The starting design is a 90-residue helical minibinder, and its target is a bacterial mRNA interferase.

Target sequence: MVKPNQGDIYWVKFGHSGNSGPSGKRPAVVIQNNLLNNSNINTTVVALLTSNRKLASVPGNIQFKKGIANLPKTSVVVVSQMATVDKLRLLEKIGTLNREKTEEVIEGCRKVISLKIFS

Starting binder: SEEEEEEELKKIKEEAIKYFFKILERAVKLYKKTGSEDVFLYAQTAASIIDKLDESEELEEAKEIIKDGTKILEAILKKIEKEEEEEAKQ

Predicted complex (target, then binder):
Amino acid sequence: MVKPNQGDIYWVKFGHSGNSGPSGKRPAVVIQNNLLNNSNINTTVVALLTSNRKLASVPGNIQFKKGIANLPKTSVVVVSQMATVDKLRLLEKIGTLNREKTEEVIEGCRKVISLKIFS
Amino acid sequence: SEEEEEEELKKIKEEAIKYFFKILERAVKLYKKTGSEDVFLYAQTAASIIDKLDESEELEEAKEIIKDGTKILEAILKKIEKEEEEEAKQ
């Protein structure tokens, strides 16, 4: 079983289409903390990447140019697209974001989760 | 037929994505002006719908995404409009 690290980018298998094509796999950034990632828990949490660069203008989303973390295309993290996935659905590792870029992704996700701070 | 469904899917996706991008562009501009968290949610929701629709390969799935997405965006917009009305009264 793969034990990912926060900031890793993987090809992740999603969904079950009725066709046998390669559809249903997307790049995603691991956002779950490493205490849980390195444990026996079967799941991790990811944020999806898209090649639709028009989504880079959306507040909270983060664009990474082709080559960053070994990405094959310029990609945008869509921070509202968080998913819990079985670690077995983590296919090939593409690369890893540095700490600064990882924190940018986490901050975008945090804003989606916590739009208002109670007082 | 399968060919007819694929053509309908392509047309519906193109039309809907164009529509949601217009909403997204307006939301981004409004967020830059206001910093409103409801406008942030509006923009992020539109982006999520576009991303899901881009990845959809099934006609019925795409129709569901459009239907649900429109409903959610309308609800958020009503909240934003109430905020604007309350601010205009002050």

The binder lays its second helix along a surface made largely of target loops. At one end, binder Glu37, Phe40 and Leu41 meet target Leu115. In the middle, binder Gln44 reaches between target Val58 and Ser80, and farther along, binder Asp51 and Glu55 meet target Arg26. From the first helix, binder Phe21, Leu24 and Tyr31 rest on the target stretch from Lys54 to Pro59.

All structures and binding effects described here are computed, not measured. Each mutant is built on and compared with the baseline, the best design up to that point.

## Mutant 1: F40Y and Q44V

Binder Phe40 lies against target Pro59, Gly60, Lys111, Val112 and Leu115, while binder Gln44 hydrogen-bonds to target Asn61, Ser80 and the backbone of Pro59. Do F40Y and Q44V together hurt predicted binding?

Yes, it suffers badly, and the binder cannot be placed reliably. Valine has no side-chain hydrogen bonds to offer, and tyrosine brings a hydroxyl to a mostly nonpolar patch, so either could be responsible.

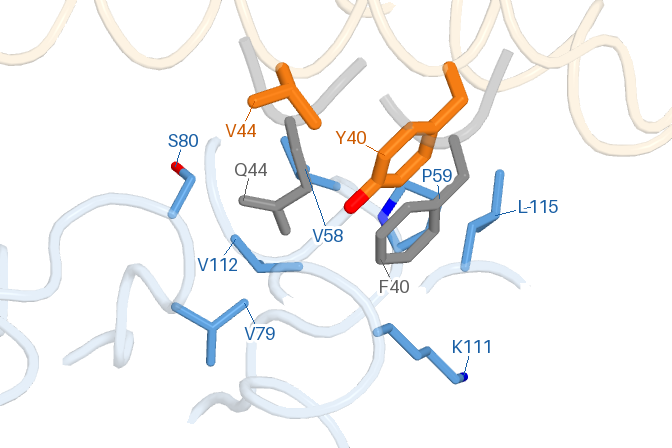
F40Y and Q44V near target Pro59, Ser80 and Val112, with old side chains gray, new ones orange and target residues blue. Each close-up shows one of several predicted models, with close polar atoms joined by dashes; the discussion ignores those that don't recur across predictions.

## Mutant 2: D51L and E55N

Binder Asp51 forms a salt bridge with target Arg26 and hydrogen-bonds to target Thr50 and Gln81, and binder Glu55 rests on the same arginine. Would D51L with E55N make a stronger or a weaker candidate?

Much weaker, the prediction suggests, with no dependable bound arrangement. Removing both negative charges beside the arginine is a plausible cause.

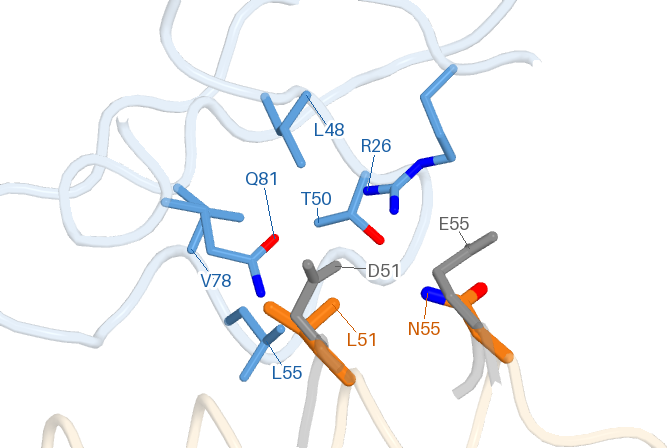
D51L and E55N with target Arg26, Thr50 and Gln81.

## Mutant 3: Q44M and E57D

Besides its hydrogen bonds, binder Gln44 touches target Val58 and Val112. Binder Glu57, in a loop, only grazes target Asn19. Is the mutant with Q44M and E57D a stronger binder?

No, it is predicted to be far weaker, and its placement is uncertain. Suspicion falls on methionine, which has roughly glutamine's reach but lacks its amide, although neither change is tested alone.

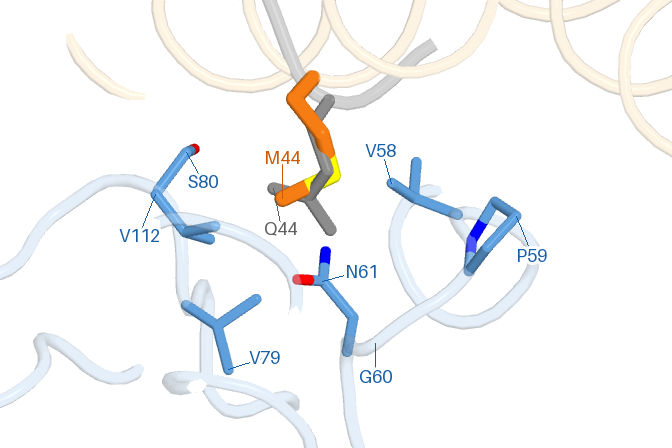
Q44M among target Val58, Pro59, Asn61 and Ser80.

## Mutant 4: Y31W

Binder Tyr31, on the first helix, leans on target Pro59. Does Y31W reduce binding?

Yes, predicted binding falls, and no clear pose emerges. The larger ring may fit poorly here, but there are no contacts to confirm it.

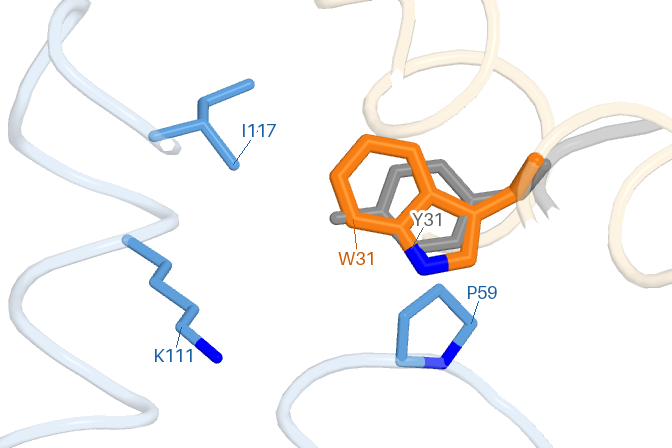
Y31W beside target Pro59, Lys111 and Ile117.

## Mutant 5: E37D

Binder Glu37, early in the second helix, touches target Leu115 and Lys116 and hydrogen-bonds to the latter's backbone. Does E37D weaken the interaction?

No, the modelled interaction tightens, and E37D enters the baseline. The shorter Asp37 keeps its charge and its contact with target Leu115 but lets go of Lys116. These contacts do not explain the gain.

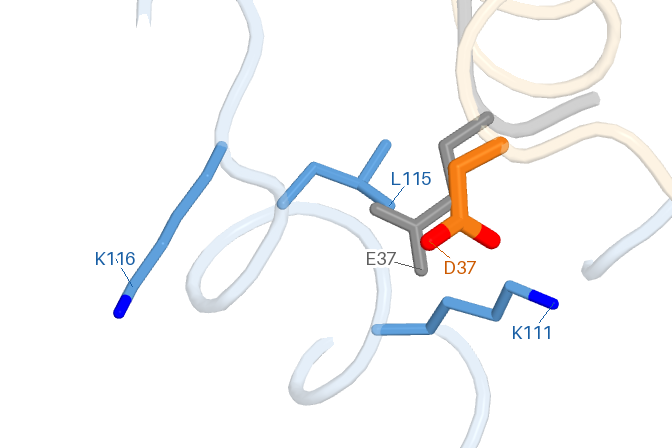
E37D beside target Lys111, Leu115 and Lys116.

## Mutant 6: Q44Y

In the new baseline, binder Gln44 still links target Pro59, Asn61 and Ser80 through hydrogen bonds. Does Q44Y gain or lose affinity?

It loses a great deal of predicted affinity and has no settled pose. A rigid, bulky ring probably cannot occupy the amide's place between the target loops.

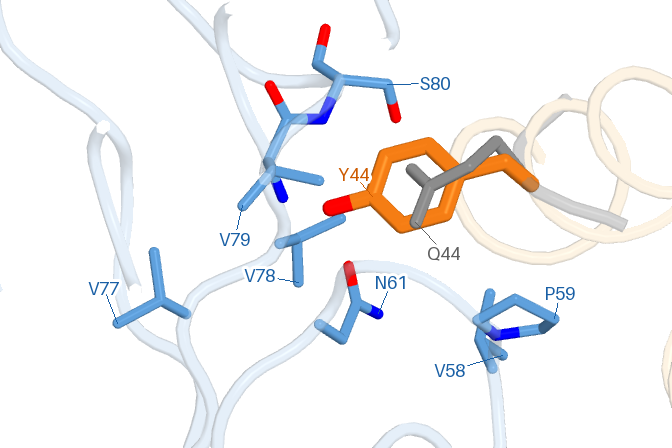
Q44Y laid onto the earlier design's pose, with target Val58, Pro59, Asn61 and Ser80.

## Mutant 7: D51N

Binder Asp51 now pairs with target Arg26 and hydrogen-bonds to target Gln81. Is D51N expected to hurt binding?

Yes, severely, and the predicted complex becomes unreliable. Asparagine is almost the same size as aspartate but neutral, which points to the salt bridge as the important loss.

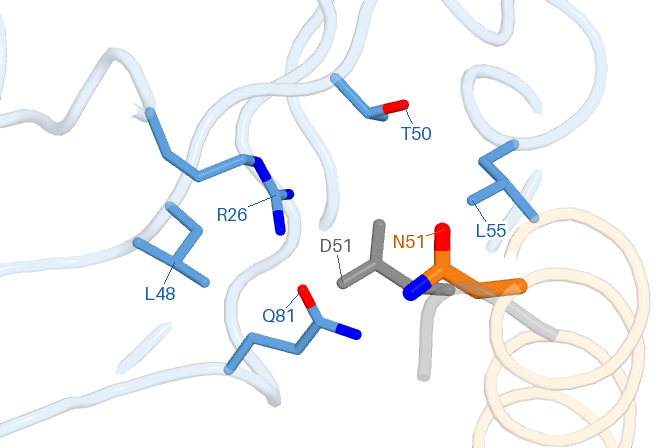
D51N with target Arg26, Thr50 and Gln81.

## Mutant 8: F40H and D51H

Binder Phe40 covers the patch around target Pro59 and Val112, and binder Asp51 holds target Arg26. Would F40H with D51H be a stronger or a weaker candidate?

Far weaker, by prediction, with no trustworthy pose. Histidine is more polar than phenylalanine and lacks aspartate's negative charge, so both sites may suffer.

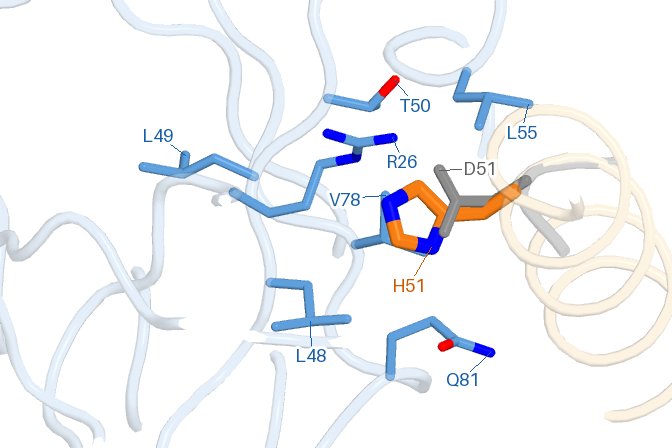
D51H near target Arg26, Leu48, Thr50 and Gln81.

## Mutant 9: Q44F

Binder Gln44 has nonpolar neighbours, target Val58 and Val112, as well as its hydrogen-bond partners. Does Q44F make a stronger binder?

No, computed binding is much weaker, and the binder's position is unresolved. As with tyrosine, the likely trouble is added bulk together with the loss of the amide.

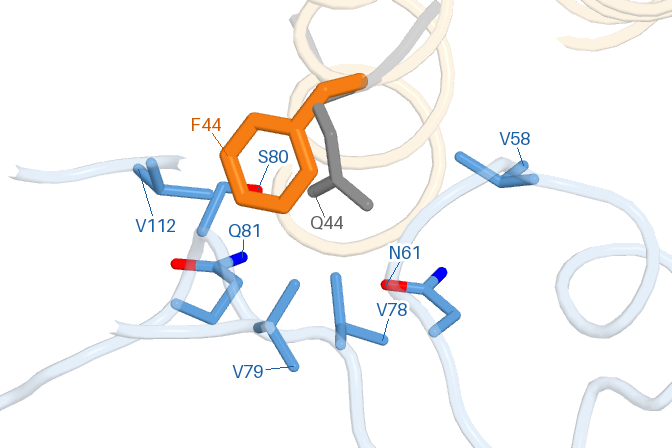
Q44F laid onto the earlier design's pose, with target Val58, Asn61, Ser80 and Val112.

## Mutant 10: V28S and E57Q

Binder Val28, on the first helix, just brushes target Ser57, Val58 and Pro59, while binder Glu57 makes no lasting target contact. Do V28S and E57Q reduce binding?

Yes, predicted binding drops sharply, and no convincing pose remains. The sparse contacts of the old residues do not account for so large an effect.

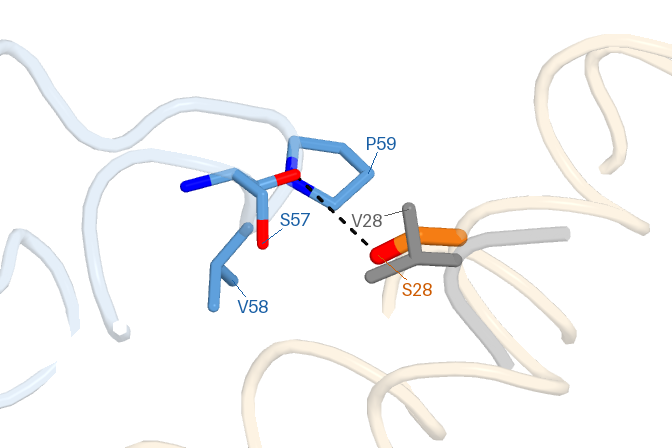
V28S beside target Ser57, Val58 and Pro59.

## Mutant 11: D51S and E55D

Binder Asp51 and Glu55 sit a helical turn apart, the first salt-bridged to target Arg26 and the second resting against it. Do D51S and E55D weaken the interaction?

Yes, the modelled interaction weakens. Binder Ser51 keeps a hydrogen bond to target Gln81, and binder Asp55 takes over the salt bridge. That partial replacement may be why the loss is milder than with D51N.

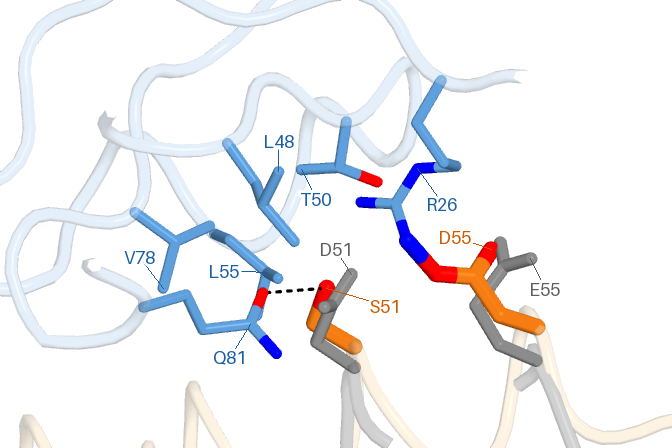
D51S and E55D with target Arg26, Thr50 and Gln81.

## Mutant 12: V28S

Binder Val28 lies at the edge of target Ser57, Val58 and Pro59. Does V28S on its own gain or lose affinity?

It loses heavily in predicted affinity, again without a reliable pose, so this change is enough to produce a drop like that of mutant 10. Valine may support the binder's own helix packing, or shield the interface edge, in a way that small, polar serine cannot.

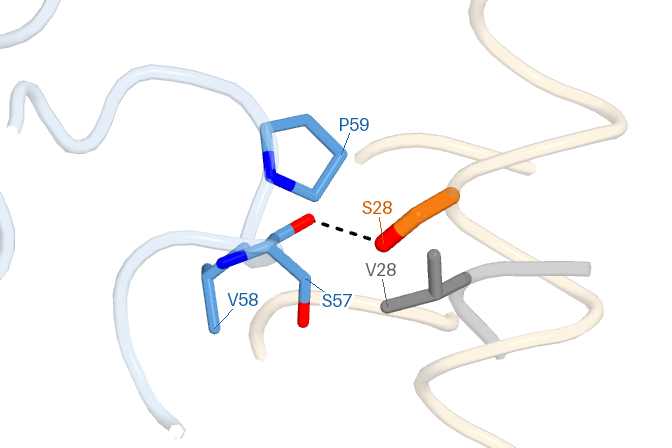
V28S with target Ser57, Val58 and Pro59.

## Mutant 13: S48H

Binder Ser48, a turn beyond Gln44, makes only glancing contact with target Ser80 and Gln81. Does S48H hurt predicted binding?

Yes, it suffers. Binder His48 lies against both residues and hydrogen-bonds to Ser80, and binder Ala43 gains contact with target Pro59, but binder Gln44 loses packing and hydrogen bonds to Ser80. The histidine appears to displace a more valuable interaction than it supplies.

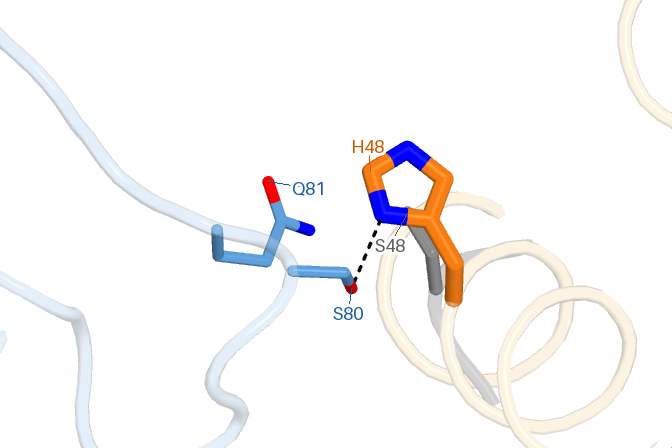
S48H beside target Ser80 and Gln81.

## Mutant 14: A47W and S48H

Binder Ala47 sits against target Val58, and its neighbour Ser48 skims target Ser80 and Gln81. Would A47W with S48H be a stronger or a weaker candidate?

Much weaker, the prediction indicates, with no well-defined complex. The loss exceeds that of S48H alone, suggesting that tryptophan is too large for the alanine's space.

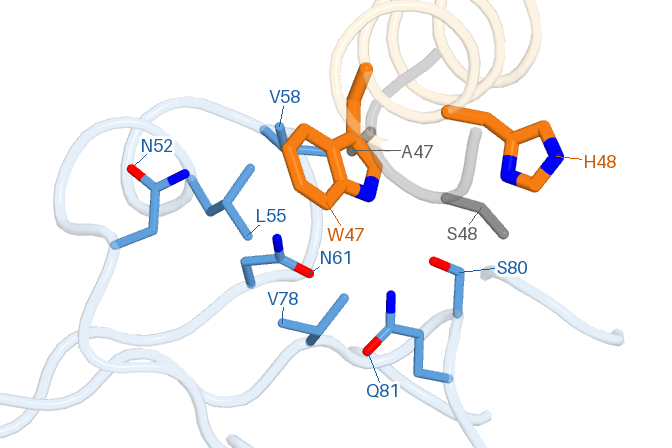
A47W and S48H among target Leu55, Val58, Ser80 and Gln81.

## Mutant 15: Q44N

The amide of binder Gln44 bridges the target loops that carry Asn61 and Ser80. Does Q44N, the same group on a shorter side chain, make a stronger binder?

No, it is predicted to be far weaker. Binder Asn44 still bonds to the backbone of target Pro59, and its own backbone to target Ser80, but the side-chain bonds to Asn61 and Ser80 disappear along with the packing. Binder Ile50 also leaves target Leu55. Reach seems to matter as well as chemistry.

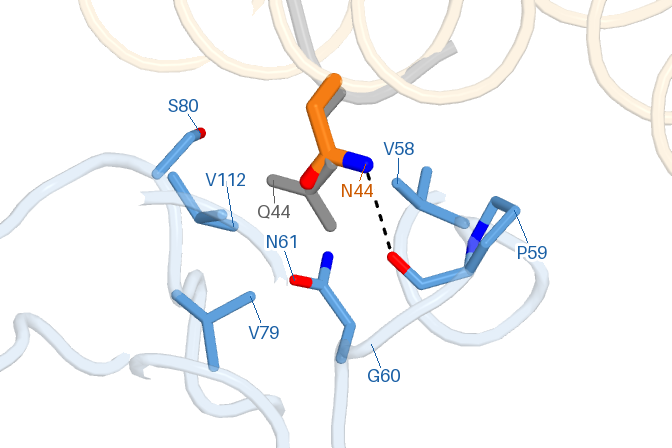
Q44N among target Pro59, Asn61, Ser80 and Val112.

## Mutant 16: Y31F and K52D

In the baseline, binder Tyr31 rests on target Pro59 and hydrogen-bonds to target Lys111, while binder Lys52 touches target Gln81. Do Y31F and K52D reduce binding?

No, they greatly increase predicted binding, and both join E37D in the baseline. Binder Phe31 touches target Pro59 and Phe118, and binder Asp52 hydrogen-bonds to Gln81. Binder Asp37 and Phe40 gain contact with target Ile117, and Phe40 also with Phe118. Losing the hydroxyl may suit the target's nonpolar tail, and an acid may suit the region near target Arg26, but the credit cannot be divided.

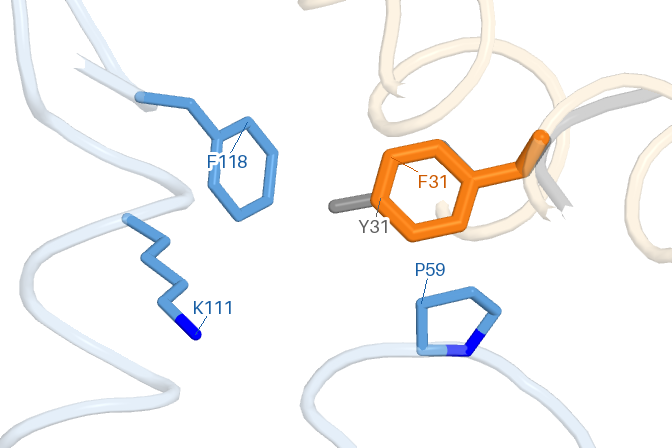
Y31F with target Pro59, Lys111 and Phe118.

## Mutant 17: D51Y and E55Y

Binder Asp51 still engages target Arg26 and Gln81, with binder Glu55 alongside the arginine. Do D51Y and E55Y weaken the interaction?

No, the modelled interaction is essentially unaffected, and the baseline stays. Binder Tyr51 hydrogen-bonds to Arg26 and spreads over it and target Leu48, Thr50 and Gln81. Binder Tyr55 also lies on the arginine, and the backbone of binder Ser48 bonds to Gln81. These contacts may offset the lost salt bridge, perhaps helped by the charge now on binder Asp52.

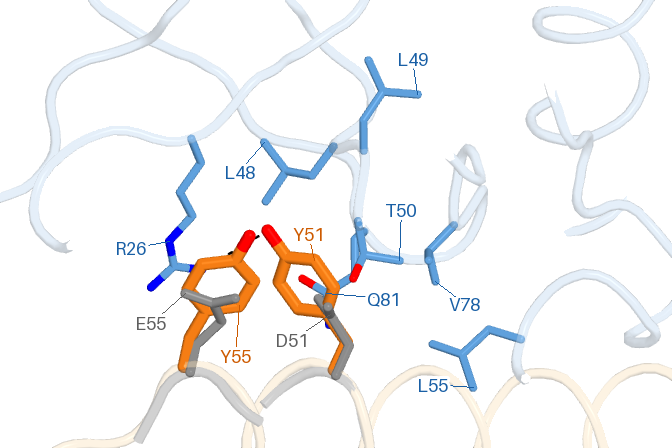
D51Y and E55Y with target Arg26, Leu48, Thr50 and Gln81.

## Mutant 18: E55Y and I76V

Binder Glu55 touches target Arg26, while binder Ile76, on the third helix, has no regular target contact. Does E55Y with I76V gain or lose affinity?

It gains predicted affinity, and both changes enter the baseline. Binder Tyr55 lies against target Arg26 and Thr50 and hydrogen-bonds to the backbone of target Ser51. Binder Asp51 adds packing against target Gln81, while binder Ile50 loses target Leu55. Binder Val76 stays out of the interface, so the tyrosine is the likelier contributor, though it is not tested alone.

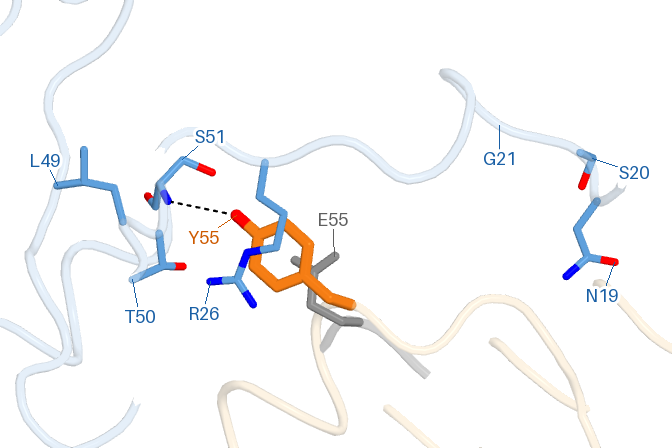
E55Y beside target Arg26, Thr50 and Ser51.

## Mutant 19: Q44V and E58R

Binder Gln44 retains its bonds to target Pro59, Asn61 and Ser80, and binder Glu58 sits in a loop without a steady target partner. Do Q44V and E58R hurt predicted binding?

Yes, it suffers greatly. Binder Val44 keeps only packing and a backbone hydrogen bond with Ser80, binder Arg58 grazes target Ser20, and binder Phe40 loses target Gly60. Binder Ser48 now bonds to Ser80 and binder Ile50 regains target Leu55, apparently without making up the difference. The missing glutamine is the probable cause, given the single changes at that position.

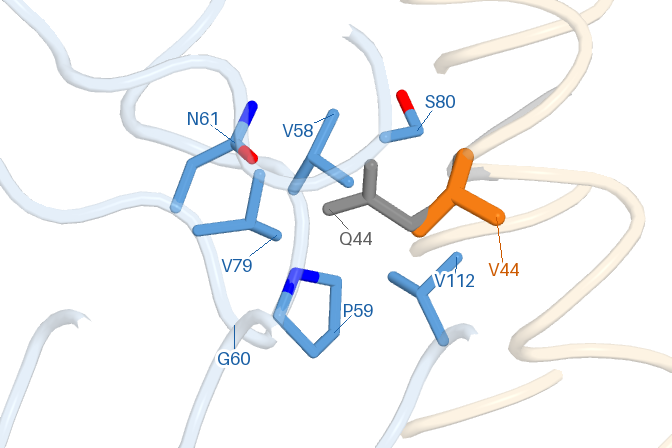
Q44V among target Pro59, Gly60, Asn61 and Ser80.

## The final design and what the target wants

The best design is mutant 18, which carries Y31F, E37D, K52D, E55Y and I76V. It is predicted to bind far better than the starting design, and its interface is modelled with confidence.

Final binder: SEEEEEEELKKIKEEAIKYFFKILERAVKLFKKTGSDDVFLYAQTAASIIDDLDYSEELEEAKEIIKDGTKILEAVLKKIEKEEEEEAKQ

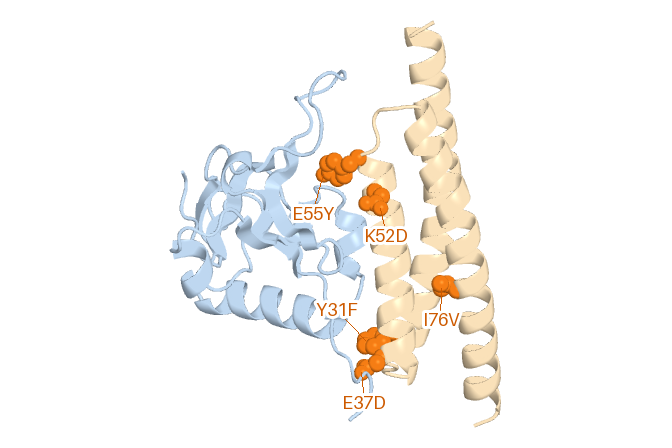
The whole final complex, with the target pale blue, the binder pale orange and the side chains that differ from the start as orange spheres.

Above all, the predictions favor glutamine at binder position 44, where its amide reaches target Asn61, Ser80 and the Pro59 backbone. Every mutant with a shorter, aliphatic or aromatic residue there fares far worse. Binder positions 47 and 48 seem best kept small, leaving that network undisturbed.

Around target Pro59, the predictions favor nonpolar side chains: binder Phe40, Phe31 and Val28. Avoid tryptophan at 31 and serine at 28. The case for Phe40 is less direct, since it is replaced only alongside other changes. Nearby, aspartate is preferred to glutamate at binder position 37, and in the final model it touches target Ile117 and bonds to the Phe118 backbone.

Around target Arg26 and Gln81, the favored binder combination is Asp51 for the salt bridge, Asp52 for a hydrogen bond and Tyr55 for packing, although the last two, like Phe31, arrive in paired changes. Avoid simply removing the charge at 51: the only replacement that holds predicted binding is tyrosine, with broad new contacts and with Asp52 and Tyr55 beside it.